Biochemist: The target is a DUF6527 family protein from Flavobacteriaceae: MRALRNIIQNISTHFPWNRYTFRYVEDIPEYPARRILYIVGSIKSSWLLFFKCPCGCDKVIHLNLMEDESPRWSYTMIRNRVNIAPSIHRLKGCKSHFWIKKGRIIWCFH

The starting nanobody, numbered sequentially along its chain, is: EVQLVESGGGVVQPGGSLRLSCVASRIISGIGSFAWYRQTPGNQRDWLATIYVYDAINYADSVKGRFTVSRDNAKNTVYLQMNSLRPEDTALYYCRDGEYKYWGQGTLVTVSS

In silico complex, binder last:
Amino acid sequence: MRALRNIIQNISTHFPWNRYTFRYVEDIPEYPARRILYIVGSIKSSWLLFFKCPCGCDKVIHLNLMEDESPRWSYTMIRNRVNIAPSIHRLKGCKSHFWIKKGRIIWCFH
Amino acid sequence: EVQLVESGGGVVQPGGSLRLSCVASRIISGIGSFAWYRQTPGNQRDWLATIYVYDAINYADSVKGRFTVSRDNAKNTVYLQMNSLRPEDTALYYCRDGEYKYWGQGTLVTVSS
């Protein structure tokens, strides 16, 4: 059943409703919504990416954007879709490993 | 506008400990991220640690294992516990709240015998 699972997961990652939308916010939201990538700060001066883990574990992910702190991520916007680099690899909890490209989750399997 | 007040600095001998506090003047639901920095004369501020709302913490390699960040959201306060202090830890210590561009006056830590 591995092939069916892979087909189902591949379908879900390519449908529009599986995309992360984004929202610019000044502060980290108290009750973050699923499938929204929060870009914290201002458009010209963002310092944090914040979102719920795509695995469904309900945990939140903080990605630092500031160059003088580590580890550090960056994002680009292409046709209003977010790309994040490098990949995100949680070392605890669900241990999810993925890329965000064009607002979609691209899973890294180990 | 958010104002940050650092305190707890002082003079200590090598190997000693200090606990710094950073109090934010504005209470914000779901207090944002806070970072600790330090600065010596003639140098840029060095990042030490960042604590996020859900208790994720990142440390600079230079202080990992010696410094610990914690927070008390009820008091709008972030702490920096500094152990095994060395003369090279002598600096002005600052906290920062996200990217609000507000730094306090800092609190001076001097490590000397």

Structural biologist: Every structure and outcome here is computed, and none has been confirmed by experiment.

Biochemist: The first step combines S29→F in the binder's CDR1, Y54→D and N58→K in CDR2, and G98→A in CDR3. What happens?

Structural biologist: The combination is predicted to be very harmful, and the binder has no reliable placement. Three of the original residues only graze the target, but Y54 lies against target F50, V60 and H62 and hydrogen-bonds to the E30 backbone. Putting a charge on that largely nonpolar patch is a plausible cause, though the four changes cannot be separated.

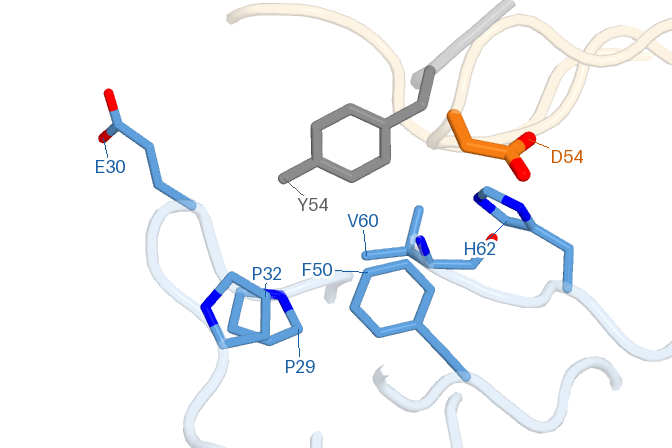
Y54→D, overlaid on the earlier pose near target E30, F50, V60 and H62, with the old side chain gray, the new one orange and the target blue. Each close-up shows one of several predicted models, with close polar atoms joined by dashes; the description keeps to bonds found in a majority of the models.

Biochemist: What about Y54→T on its own?

Structural biologist: That is predicted to be very harmful, again leaving no dependable pose. Threonine keeps a hydroxyl but lacks tyrosine's reach and flat face, which suggests that the ring covering target F50, V60 and H62 matters.

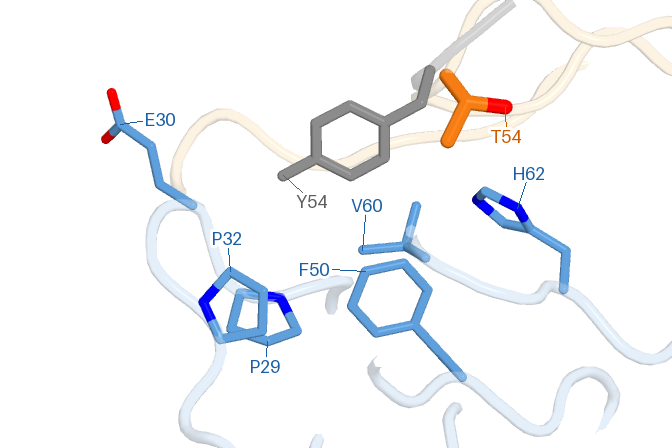
Y54→T, overlaid on the earlier pose beside target F50, V60 and H62.

Biochemist: How does A56→D, also in CDR2, fare?

Structural biologist: It is predicted to be helpful and joins the running best. Alanine only brushes target H62, whereas aspartate rests against it and forms a hydrogen bond. A carboxylate is a natural partner for a histidine NH, and that gain apparently outweighs the loss of binder Y54's bond to the target E30 backbone.

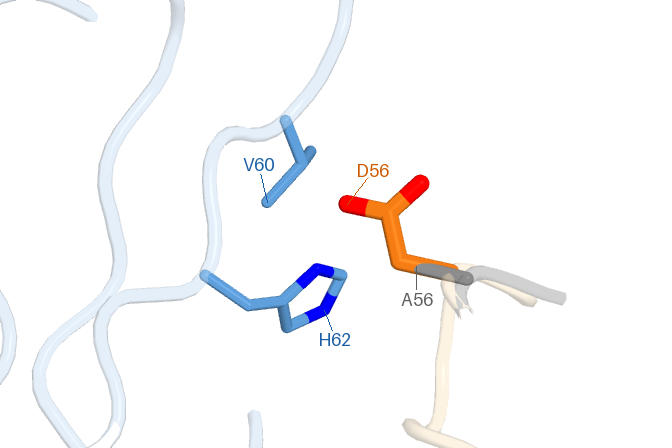
A56→D beside target V60 and H62.

Biochemist: And if that position becomes aromatic, with D56→F?

Structural biologist: The prediction is that it is harmful, so D56 stays. Phenylalanine still lies against target H62 but loses the hydrogen bond. Nonpolar contact seems a poor substitute for the polar pairing.

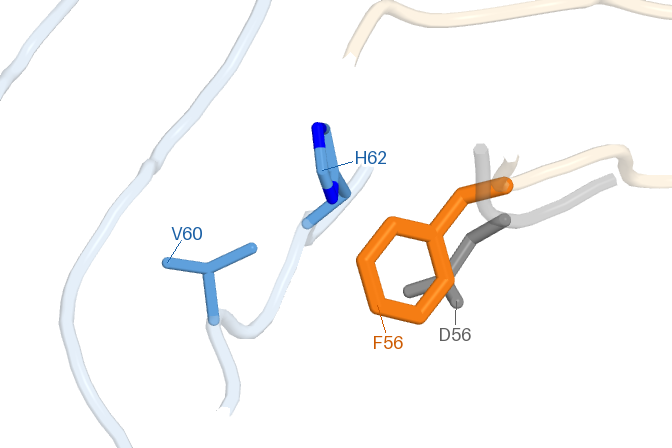
D56→F beside target V60 and H62.

Biochemist: What does E99→G do in CDR3?

Structural biologist: This change is predicted to be helpful and is carried forward. In the running best, binder E99 sits near target D27, two negative charges together. Glycine only skims target W47, but it probably relieves that repulsion. Binder V53 also gains a backbone hydrogen bond to target H62.

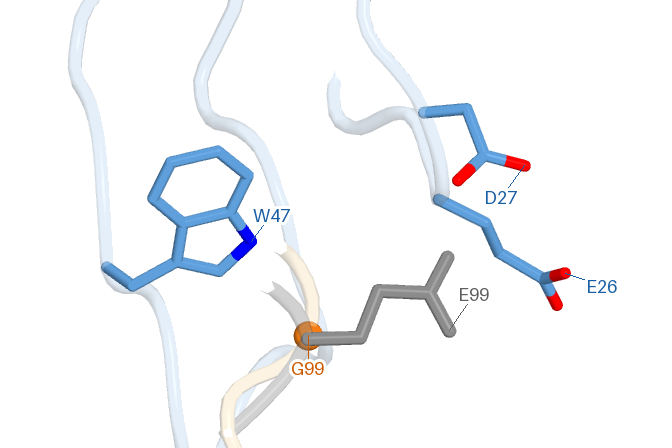
E99→G near target E26, D27 and W47.

Biochemist: Suppose Y52→F in CDR2 comes with R96→A, G98→Y and Y100→R in CDR3.

Structural biologist: Together they are predicted to be very harmful. Binder F52 keeps the tyrosine's contacts with target L48 and H62. Y98, replacing a glycine that hardly touches, spreads over target W47, L48, M66 and E69 and hydrogen-bonds to N64 and the W47 backbone. R100 stays on target M66 and adds salt bridges to D68 and E69.

Against that, binder position 96 loses a faint touch on target M66, S33 leaves target W47, and framework Y37 loses its hydrogen bond to target E69. The new contacts may displace better ones, but they do not explain so large a drop.

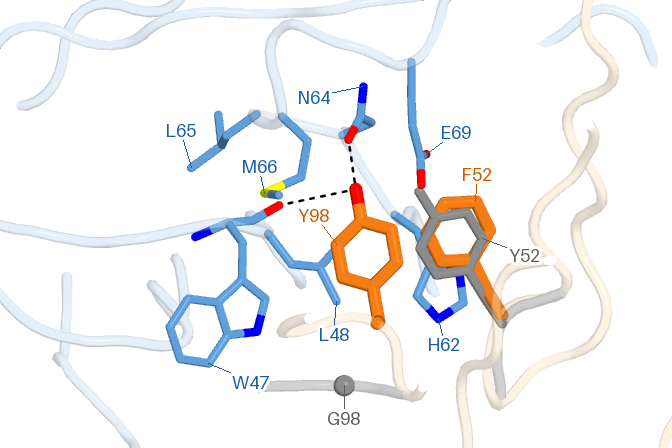
G98→Y and Y52→F among target W47, L48, H62, N64, M66 and E69.

Biochemist: What comes of Y52→N alone?

Structural biologist: It is predicted to be severely harmful, with no trustworthy pose. Binder Y52 lies across target L48 and H62, and a small polar amide probably cannot cover that surface as a ring does.

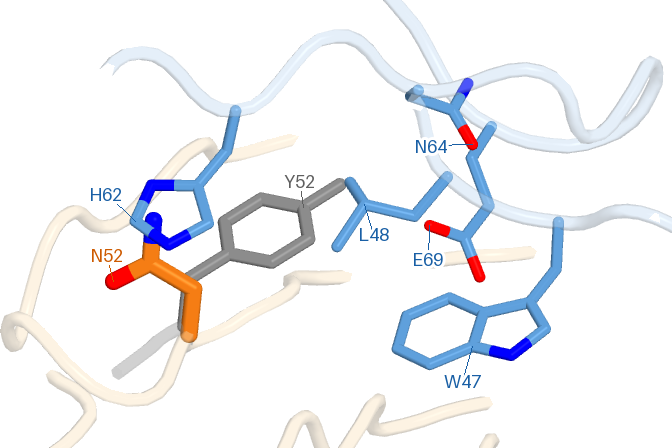
Y52→N, overlaid on the earlier pose near target W47, L48 and H62.

Biochemist: Take A35→I in CDR1 together with Y52→E, D56→R and Y100→N.

Structural biologist: That set is predicted to be very harmful, and its placement is uncertain. It removes the binder's rings from target L48 and M66, reverses the charge facing target H62, and adds bulk where alanine just reaches target E69. Any of these could contribute.

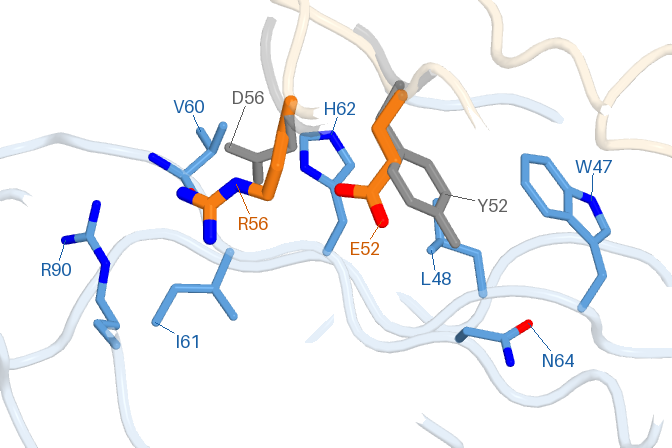
Y52→E and D56→R, overlaid on the earlier pose near target L48, V60, H62 and R90.

Biochemist: How does the binder respond to Y54→S?

Structural biologist: Serine is predicted to be harmful. It gives up the tyrosine's packing on target F50 and V60 and hardly reaches H62, while binder V53 loses its backbone bond to that histidine. This again points to a need for the ring, though the contacts do not show why serine costs less than threonine.

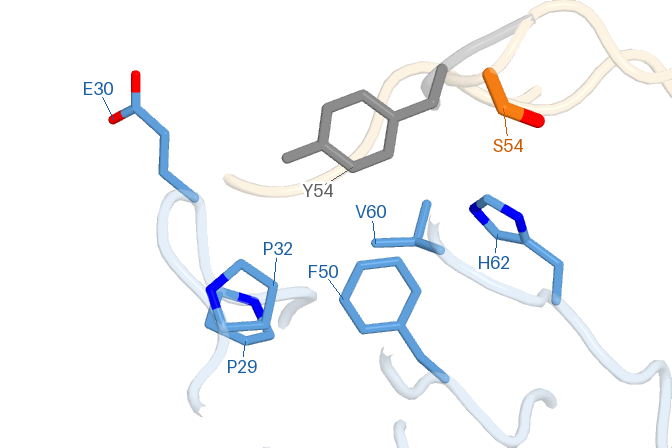
Y54→S beside target F50, V60 and H62.

Biochemist: What about S33→W in CDR1?

Structural biologist: This step is predicted to be harmful. Serine rests on target W47, while tryptophan instead reaches target I28, V40 and L48, and binder V53's backbone bond to target H62 disappears. Those nonpolar partners suit an indole, so perhaps bulk at this position shifts the neighboring loop unfavorably.

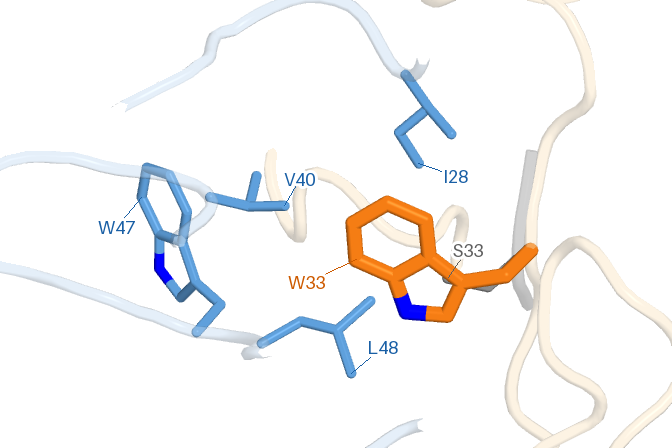
S33→W among target I28, V40, W47 and L48.

Biochemist: And D56→E?

Structural biologist: Even this conservative change is predicted to be harmful. Glutamate keeps the hydrogen bond to target H62 but no longer packs against it. Phenylalanine keeps only the packing, so aspartate appears to have the length and chemistry to do both.

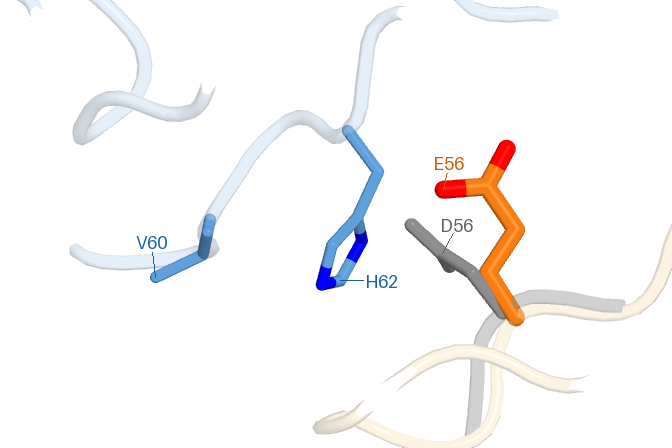
D56→E beside target V60 and H62.

Biochemist: How do V53→L, R96→S, G99→F and Y100→D fare together?

Structural biologist: They are predicted to be very harmful, and no convincing pose emerges. Beforehand, binder V53 contacts target I28 and H62, R96 and G99 make only glancing contacts, and Y100 lies on target M66. Aspartate near target D68 and E69 could be repelled, and the larger residues could crowd the interface, but neither idea is tested alone.

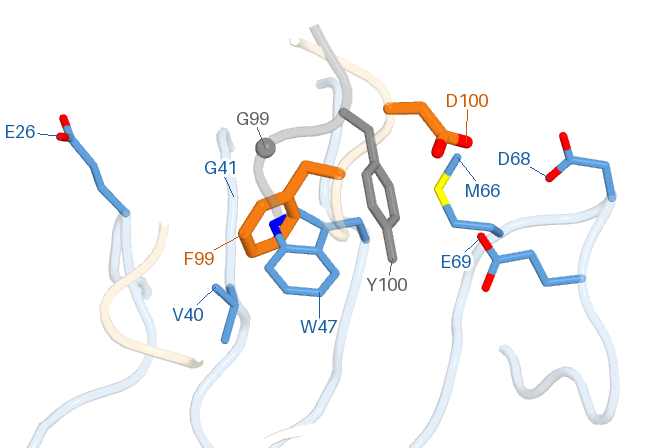
G99→F and Y100→D, overlaid on the earlier pose near target W47, M66, D68 and E69.

Biochemist: What does Y100→M do by itself?

Structural biologist: It is predicted to be harmless, with no real gain, so the running best keeps tyrosine. Methionine makes no lasting contact where the ring lies on target M66, suggesting that this contact contributes little.

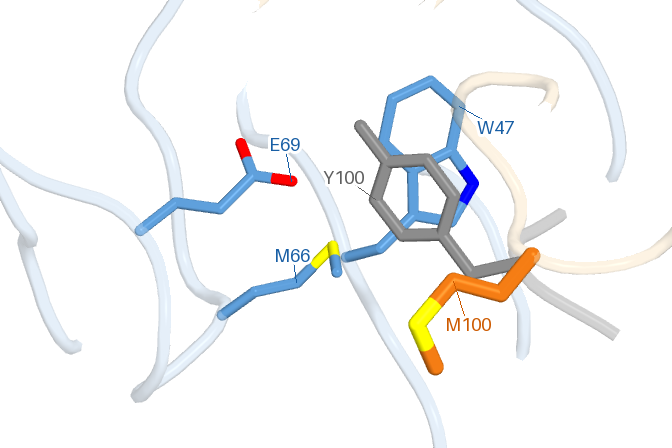
Y100→M near target W47, M66 and E69.

Biochemist: Now consider G30→R, G32→Y and S33→A in CDR1, with D55→G in CDR2.

Structural biologist: The four are predicted to be helpful, and all enter the running best. Binder positions 30, 32 and 55 previously have no steady contact. Now Y32 nestles among target E26, I28, V40, W47, L48 and F50 and hydrogen-bonds to the D27 backbone. A33 stays on target W47, while R30 and G55 lightly touch target I28 and H62, respectively.

Elsewhere, binder Y54 gains packing on target P32 and a bond to the P29 backbone, and the binder's own W47 bonds to target E69, although V53 loses its bond to target H62. A ring filling a mostly nonpolar hollow is an attractive explanation, but the credit belongs to the group.

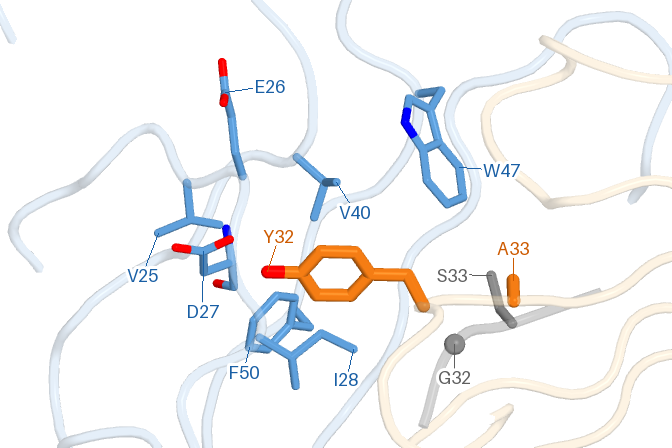
G32→Y and S33→A among target E26, D27, I28, V40, W47 and F50.

Biochemist: What follows from I31→Y, Y32→R, Y54→L and G99→R?

Structural biologist: This combination is predicted to be very harmful. Binder Y31 turns a slight touch on target I28 into packing and bonds to E30, and R99 forms a salt bridge with target D27 and leans on target W47. However, R32 holds none of the tyrosine's contacts, and L54 keeps only target V60. The gains probably cannot repay the loss of both rings.

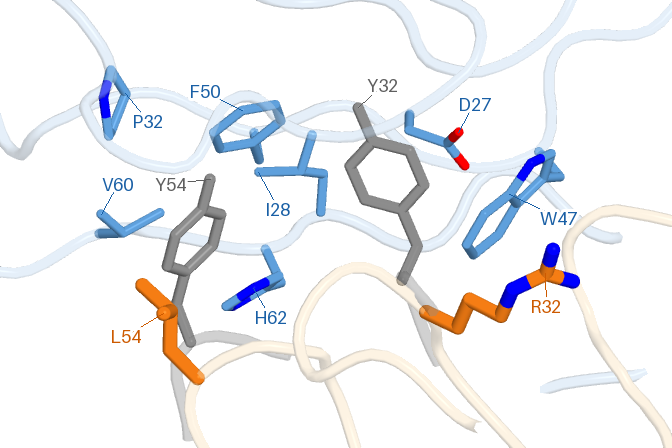
Y32→R and Y54→L near target I28, P32, W47, F50, V60 and H62.

Biochemist: And A35→Y?

Structural biologist: On its own, that is predicted to be very harmful. Alanine scarcely meets target E69, whereas tyrosine presses on M66 and E69. Binder W47 and T50 both lose their hydrogen bonds to target E69, and binder Y37 stops packing on target D68. The ring seems to disrupt a polar network, and new contacts from binder R96 to target E69 and binder Y54 to target I28 do not compensate.

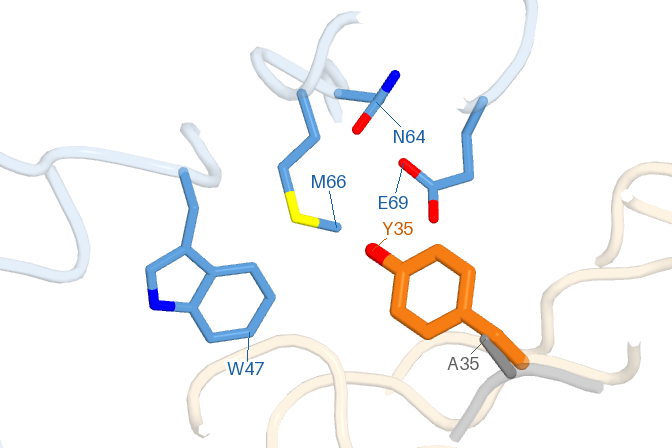
A35→Y near target W47, N64, M66 and E69.

Biochemist: What about I31→T in CDR1?

Structural biologist: It is predicted to be harmless but no improvement, so isoleucine stays. Both side chains only graze target I28, which probably leaves little to gain or lose.

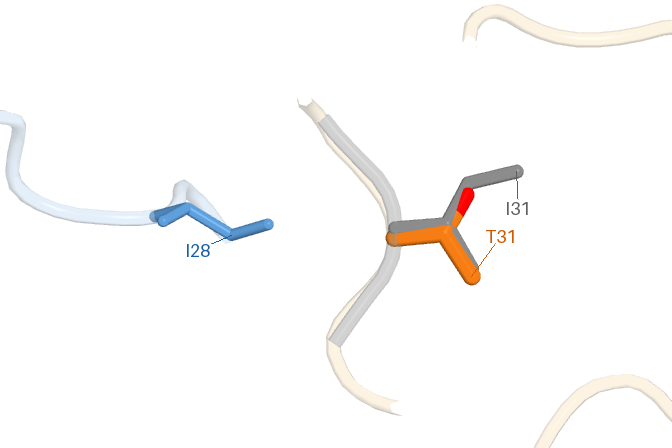
I31→T beside target I28.

Biochemist: Which design is best overall?

Structural biologist: The one carrying G30→R, G32→Y, S33→A, D55→G, A56→D and E99→G. It is predicted to be far better than the start, with a confidently modelled interface: EVQLVESGGGVVQPGGSLRLSCVASRIISRIYAFAWYRQTPGNQRDWLATIYVYGDINYADSVKGRFTVSRDNAKNTVYLQMNSLRPEDTALYYCRDGGYKYWGQGTLVTVSS

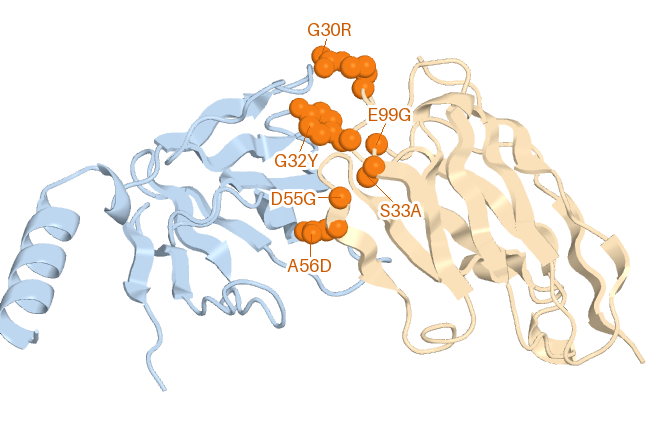
The final complex, with the target pale blue, the binder pale orange and the side chains that differ from the start as orange spheres.

Biochemist: So what does this target want from a binder?

Structural biologist: The predictions favor aromatic rings over its nonpolar strand surface: binder Y52 on target L48 and H62, Y54 on P32, F50, V60 and H62, and Y32 among I28, V40, W47, L48 and F50. Single changes support the first two, while Y32 is only tested in groups. They also favor a short acidic side chain at binder 56 to pair with target H62, and hydrogen-bond donors at binder Y37, W47 and T50 around target E69, with binder R96 forming a salt bridge to target D68.

Binder positions 33 and 35 appear best kept small, while 31 and 100 tolerate some variation. The things to avoid are small polar replacements at binder 52 and 54, a negative charge at binder 99 near target D27, and bulk that adds contacts at the expense of the hydrogen bonds to target E69.